Researcher: The target is dihydrofolate reductase from a Clostridiaceae bacterium: MIAIVNTDLNWGIGKEGDLQVHISNDLKRFKELTTGKVIIYGSKTLETYPKQKALPNRHNIILSRRQELIVENAEIVHTIKDLLKRIDQLKEEKNYKDNDFIVVGGESIYKQLLPYCTACYVTKMQIELEADAYFPNLNELSDWSLESESEKYFDSKNQIYYSFLIYKKVKEQ

The starting nanobody, numbered sequentially along its chain, is: QVQLQESGGGLVQPGGSLRLSCAASGSIRSLLAMGWYRQPPGKQREWVATIFRNGKTNYADSVKGRFAISRDNAKNTVYLQMNDLKPEDTAVYYCNAADSRTVSWGQGTQVTVSS

The two are predicted to dock like this:
């Protein structure tokens, strides 16, 4: 399982249930990395998607405690235990690999599922923005290390520099 | 989208002080974050300071204890008080303002620290 996240300078990921800003190249990268894969997210993240619908060309799994929740073209799971069981079934039935399961938000889902992730793909924006939702600061976690950092890109619409980082889980001996 | 205009830049000797102002074209009361960034000669723009709607502030390590950001909602203005200026503080200073989806930038004001 891997995580994909966009953050500001201080690991902020959202404000009032949405992204702080939208960067077109980052949205394109998200589509390229997740197409044909399994994405895992909470009901608040669904509310940020176009028309509040499951994303096309991906297997959508929504982790929600709401027993009555029904979403067209998505699976609903209510617990992490049921999610992990469903992941094992999908690996056997659909020949998915571990890294084909991608956590895409929000804050609660990232925090609950980070222990099950082996890599985090982080878009780091070189700006500090208001946030009420955060991704764990991987630089403060001893079991995570920065593996790679791209060159800096520039988003001309928002006038923001950003880069793509890959963090990998490091097991202590 | 709010329009921003910086002012207060100029030439100052090392150890001197300047106060930058960032005037907004409308109310800043609802803006989530406002900040200062600078572009030194031949370098990329870098973060300097942020002030949030609730008044919390953050600073880059290179300016902590020397610079102070503040906002005046009644005047729709954000300030950067720069004290103990050094040659490495020479840059074009930009302010920004962010709401939930958009970021607006000013045109910049030149600060030159030279003897």

Modeller: All the structures and binding effects discussed here are computed predictions, and none is a measurement.

Researcher: What does D99T, in the binder's CDR3, do?

Modeller: The predicted effect is positive. Asp99 only grazes the target's Gln20, and Thr99 has no lasting contact with the target, so the contacts don't explain the gain. Removing a negative charge may help near a surface with several acidic residues, but that is an inference. This mutant becomes the parent sequence, the design that further swaps build on.

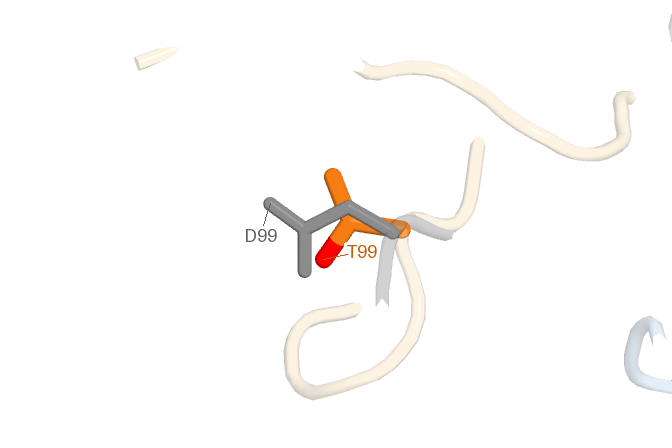
D99T, with no target residue near enough to draw; close-ups show the old side chain in gray, the new one in orange and target residues in blue. The close-ups each come from a single predicted structure, whose polar contacts are dashed; only those that persist from model to model count as bonds in the text.

Researcher: How about A33Q, in CDR1?

Modeller: It is expected to reduce affinity. Ala33 makes no steady contact, whereas the longer glutamine hydrogen-bonds to the backbone of the target's Glu128 and Glu130 and rests against Leu129. Those contacts look favorable and leave the loss unexplained. The parent sequence keeps Ala33.

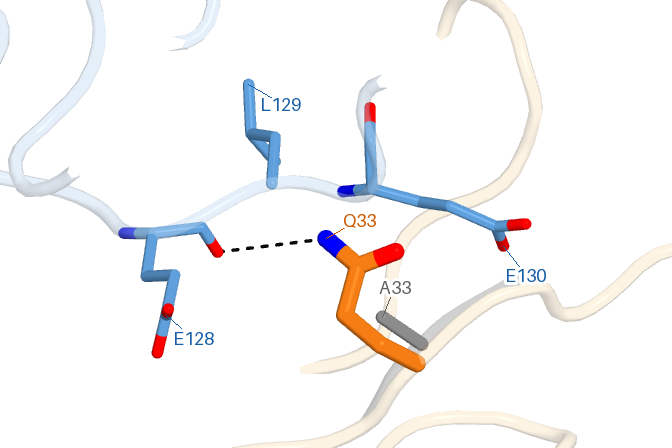
A33Q beside the target's Glu128, Leu129 and Glu130.

Researcher: And S100A with V103T, both in CDR3?

Modeller: That gives a large predicted loss, with no reliable placement of the binder on the target. In the parent sequence, Ser100 brushes the target's loop from Asp18 to Val21, and Val103 packs against Ile127. Threonine has much the same shape as valine but would bring a hydroxyl to that hydrophobic contact, while alanine removes the serine's hydroxyl. Either swap could be responsible, and neither is kept.

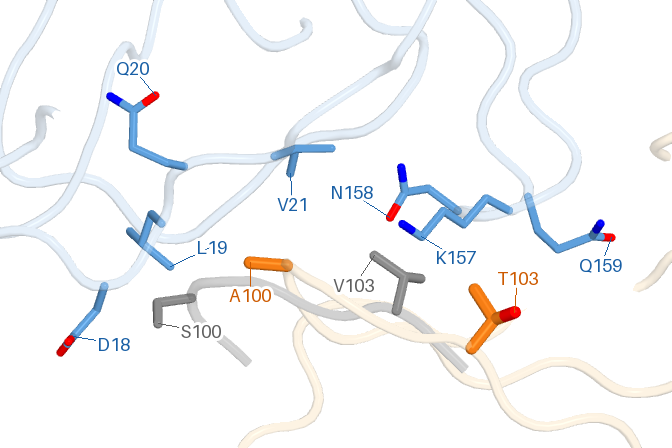
S100A and V103T, with target residues Asp18 to Val21 and Lys157 to Gln159.

Researcher: What happens with F52Y, in CDR2?

Modeller: This mutant is expected to be a much weaker binder. Phe52 lies against the target's Glu128 and Glu130. Tyrosine keeps the ring and adds only a hydroxyl, yet the prediction no longer settles on a bound arrangement, so there are no new contacts to show why. The parent sequence stays as it is.

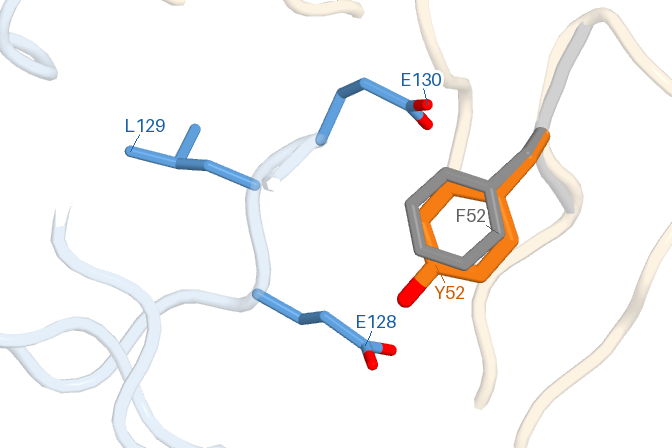
F52Y laid onto the parent's pose, next to the target's Glu128, Leu129 and Glu130.

Researcher: What about A98V, in CDR3?

Modeller: The modelled interaction gets weaker. Ala98 hardly reaches the target's Leu129, and the larger valine does pack against it. Elsewhere, though, the binder's Arg101 loses its salt bridge to the target's Asp18. In this setting the added packing may not make up for that, and the swap is set aside.

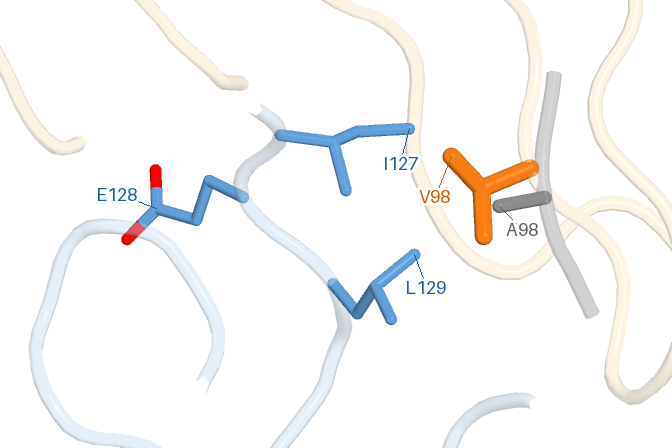
A98V near the target's Ile127, Glu128 and Leu129.

Researcher: Suppose R29S and A33Q in CDR1 are combined with F52Y in CDR2?

Modeller: Together they are expected to enhance affinity. Position 29 has no steady target contact as either arginine or serine. Gln33 again hydrogen-bonds to the backbone of the target's Glu128 and Glu130 and packs against Leu129. Tyr52 keeps the ring's contacts with both glutamates and adds a hydrogen bond to Glu128. Meanwhile, the binder's Leu32 stops packing against Glu130, Thr50 stops packing against Glu128, and Asn58 gives up its hydrogen bond to Glu128.

Researcher: How does that fit with A33Q and F52Y on their own?

Modeller: Each alone is a predicted loss, so their effects depend on context. They may suit each other because they grip the same target loop, or R29S may alter how CDR1 sits. No mutant separates these possibilities. All three swaps enter the parent sequence.

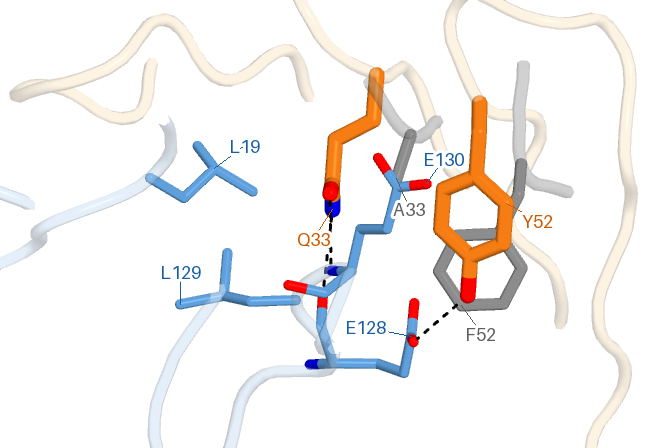
F52Y and A33Q, with the target's Leu19, Glu128, Leu129 and Glu130.

Researcher: What comes of L32T in CDR1, with S100P and V103W in CDR3?

Modeller: The predicted effect is strongly negative, and no dependable complex emerges. In the parent sequence, Leu32 packs against the target's Asp18 and Leu19, and Ser100 shares a backbone hydrogen bond with Gln20. Val103 sits against Ile127, with its backbone bonded to Asn158. Threonine offers less hydrophobic surface, proline restricts the backbone and lacks its amide hydrogen, and tryptophan is far bulkier than valine. Any of these could disrupt the fit, and all are dropped.

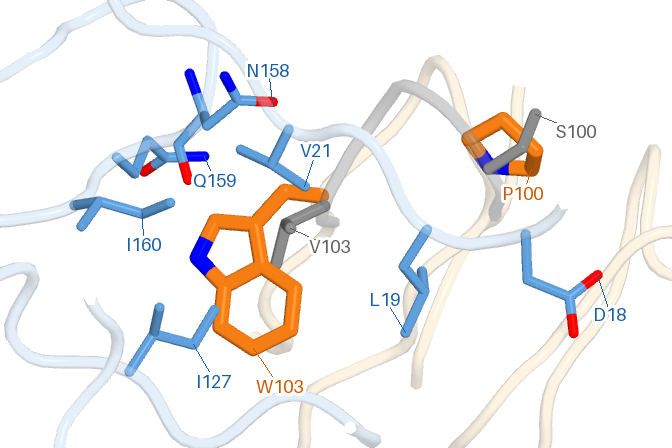
V103W and S100P laid onto the parent's pose, near target residues including Asp18, Leu19, Ile127 and Asn158.

Researcher: How does Y52K in CDR2 fare with A98R in CDR3?

Modeller: The pair is expected to reduce affinity sharply, leaving the binder without a credible pose. Lysine might seem a good partner for the target's Glu128 and Glu130, but it gives up the tyrosine ring that lies against them and the hydroxyl that bonds to Glu128. Arginine puts a long, charged side chain where Ala98 just reaches the target's hydrophobic Leu19 and Leu129. Both are plausible causes, and the parent sequence is unchanged.

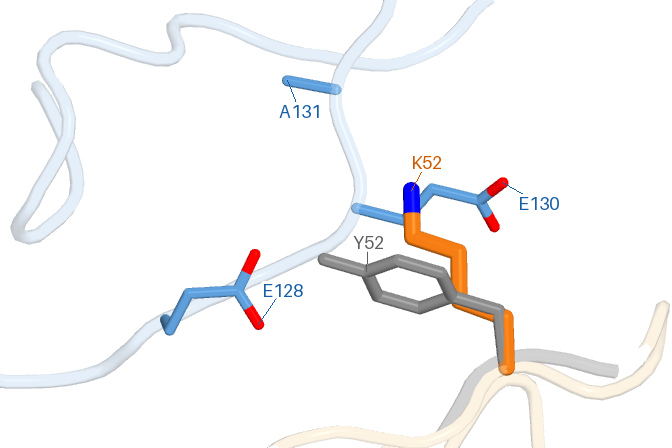
Y52K laid onto the parent's pose, beside the target's Glu128, Glu130 and Ala131.

Researcher: And L31I in CDR1 with A98V in CDR3?

Modeller: This is a predicted gain. Neither leucine nor isoleucine at 31 makes steady contact with the target. Val98 packs against the target's Leu129, where alanine only skims Leu19 and Leu129. Valine makes the same contact in the earlier A98V mutant, a predicted loss, so that packing alone cannot account for the result. The difference may come from L31I or from the swaps adopted in between. The parent sequence takes both Ile31 and Val98.

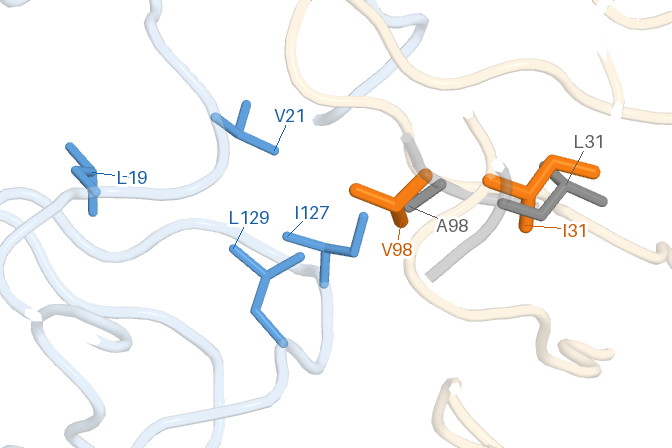
A98V and L31I, with the target's Leu19, Val21, Ile127 and Leu129.

Researcher: What is the effect of Q33A, Y52L and R101K, one in each CDR?

Modeller: The modelled interaction gets far weaker, and the binder's position becomes uncertain. Alanine cannot make Gln33's hydrogen bonds to the backbone of the target's Glu128 and Glu130, and leucine lacks Tyr52's ring and hydroxyl. Arg101 bonds to the target's Lys157 through its backbone, which lysine could in principle also do. The hold on the Glu128 loop is thus the likelier casualty, though no swap is isolated. None is carried forward.

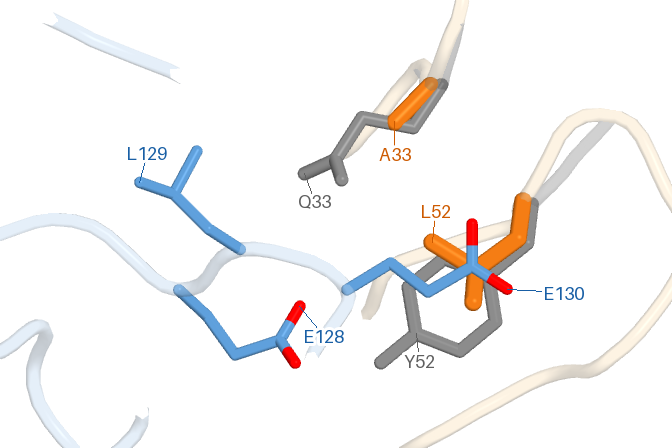
Y52L and Q33A laid onto the parent's pose, by the target's Glu128, Leu129 and Glu130.

Researcher: What does T57I, in CDR2, do?

Modeller: The predicted effect is about neutral. Neither side chain makes a lasting contact with the target, so the extra hydrophobic surface apparently has nothing to pack against. Thr57 stays.

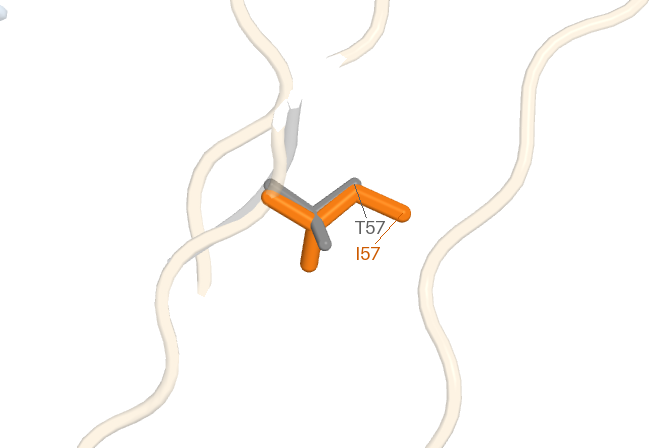
T57I, with no target residue close enough to be drawn.

Researcher: How about S100R, in CDR3?

Modeller: Affinity is expected to stay much the same. Ser100 grazes the target's Gln20, and arginine grazes both Gln20 and Asp18 without forming a salt bridge. There seems to be room for a long side chain but little for it to hold. The parent sequence retains serine.

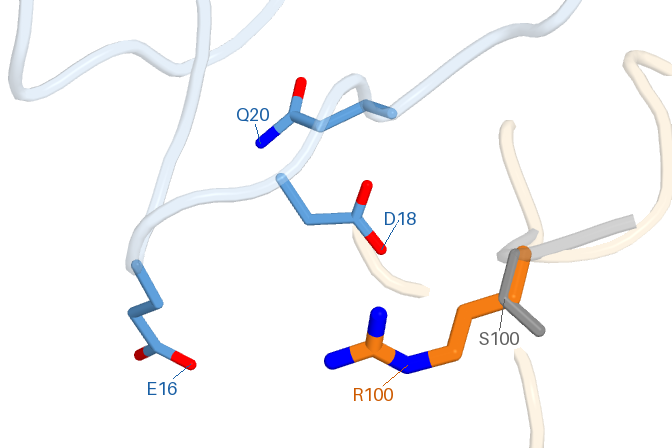
S100R near the target's Glu16, Asp18 and Gln20.

Researcher: And S30D, in CDR1?

Modeller: There is no clear predicted gain or loss. Serine and aspartate both lack steady target contacts here, which is probably why the added charge matters so little. The swap is not adopted.

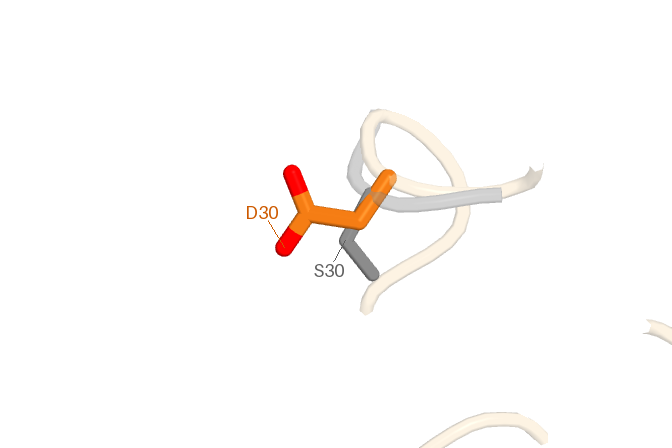
S30D, with no target residue within drawing range.

Researcher: What about N96F, R101Q and T102L, all in CDR3?

Modeller: This mutant is expected to be a far weaker binder, and it has no trustworthy docked arrangement. In the parent sequence, Asn96 lightly touches the target's Ile127, and Arg101's backbone bonds to Lys157. Thr102 hydrogen-bonds to Asn158 and to the backbone of Lys157. Leucine has no hydroxyl for such bonds, phenylalanine may crowd Ile127, and glutamine removes a charge. Their shares in the loss are unknown, and the parent sequence stands.

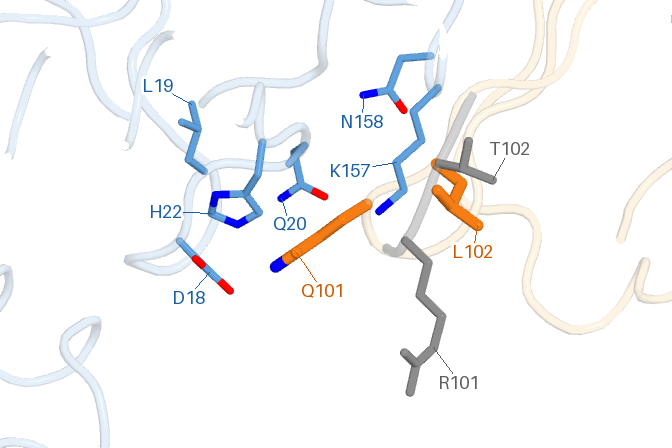
R101Q and T102L laid onto the parent's pose, with target residues including Asp18, His22, Lys157 and Asn158.

Researcher: What happens with Y52E in CDR2 and T102R in CDR3?

Modeller: The result is a large predicted loss, with no convincing bound pose. Glutamate would replace Tyr52's packing and hydrogen bond with a negative charge beside the target's Glu128 and Glu130. Arginine would replace the compact Thr102, which bonds to Lys157 and Asn158, with a long positive side chain near that lysine. Repulsion at either site is a reasonable guess. Neither swap is kept.

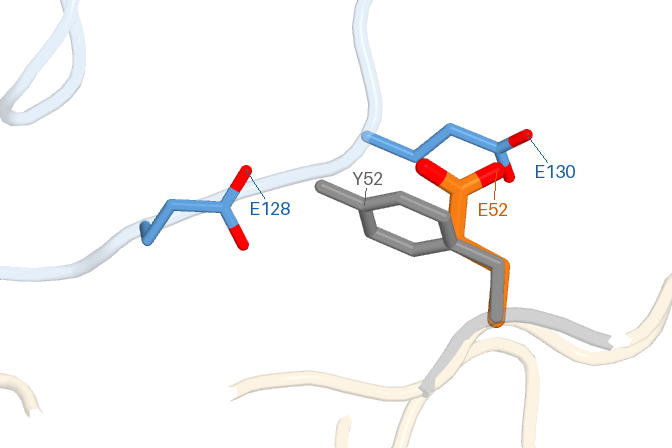
Y52E laid onto the parent's pose, beside the target's Glu128 and Glu130.

Researcher: Which design comes out best overall?

Modeller: The one carrying R29S, L31I, A33Q, F52Y, A98V and D99T. It is expected to be a much stronger binder than the starting nanobody, and its interface is predicted with confidence.

Its sequence is: QVQLQESGGGLVQPGGSLRLSCAASGSISSILQMGWYRQPPGKQREWVATIYRNGKTNYADSVKGRFAISRDNAKNTVYLQMNDLKPEDTAVYYCNAVTSRTVSWGQGTQVTVSS

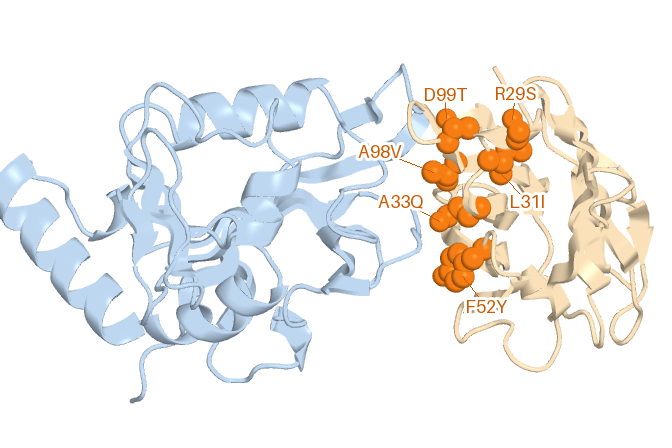
The final complex, with the target in pale blue, the binder in pale orange and the side chains that differ from the start as orange spheres.

Researcher: So what does this target want from a binder?

Modeller: The predictions favor a grip on two stretches of the target. The first is the loop from Ile127 to Glu130. There the binder's Gln33 and Tyr37 hydrogen-bond to the backbone, and the hydroxyl-bearing Thr50 and Tyr52 bond to Glu128. Hydrophobic and aromatic side chains supply the packing: Val98 on Leu129, Tyr37 and Val103 on Ile127, Tyr52 on both glutamates, and Trp47 on Glu128 and the nearby Leu9.

The second runs from Lys157 to Gln159. It takes hydrogen bonds from the small, polar Thr102, the backbones of Arg101 and Val103, and the framework's Arg45 and Trp105. The binder's Gln44 adds a bond to the target's Lys152.

The predictions disfavor combinations that remove the ring at 52, replace Thr102, put arginine at 98, or make 103 polar or bulky, although none of those swaps is seen alone. The swaps at 30 and 57, and arginine at 100, make little difference. Gln33, Tyr52 and Val98 are favored only in the company of other swaps, so a promising contact needs judging within the whole sequence.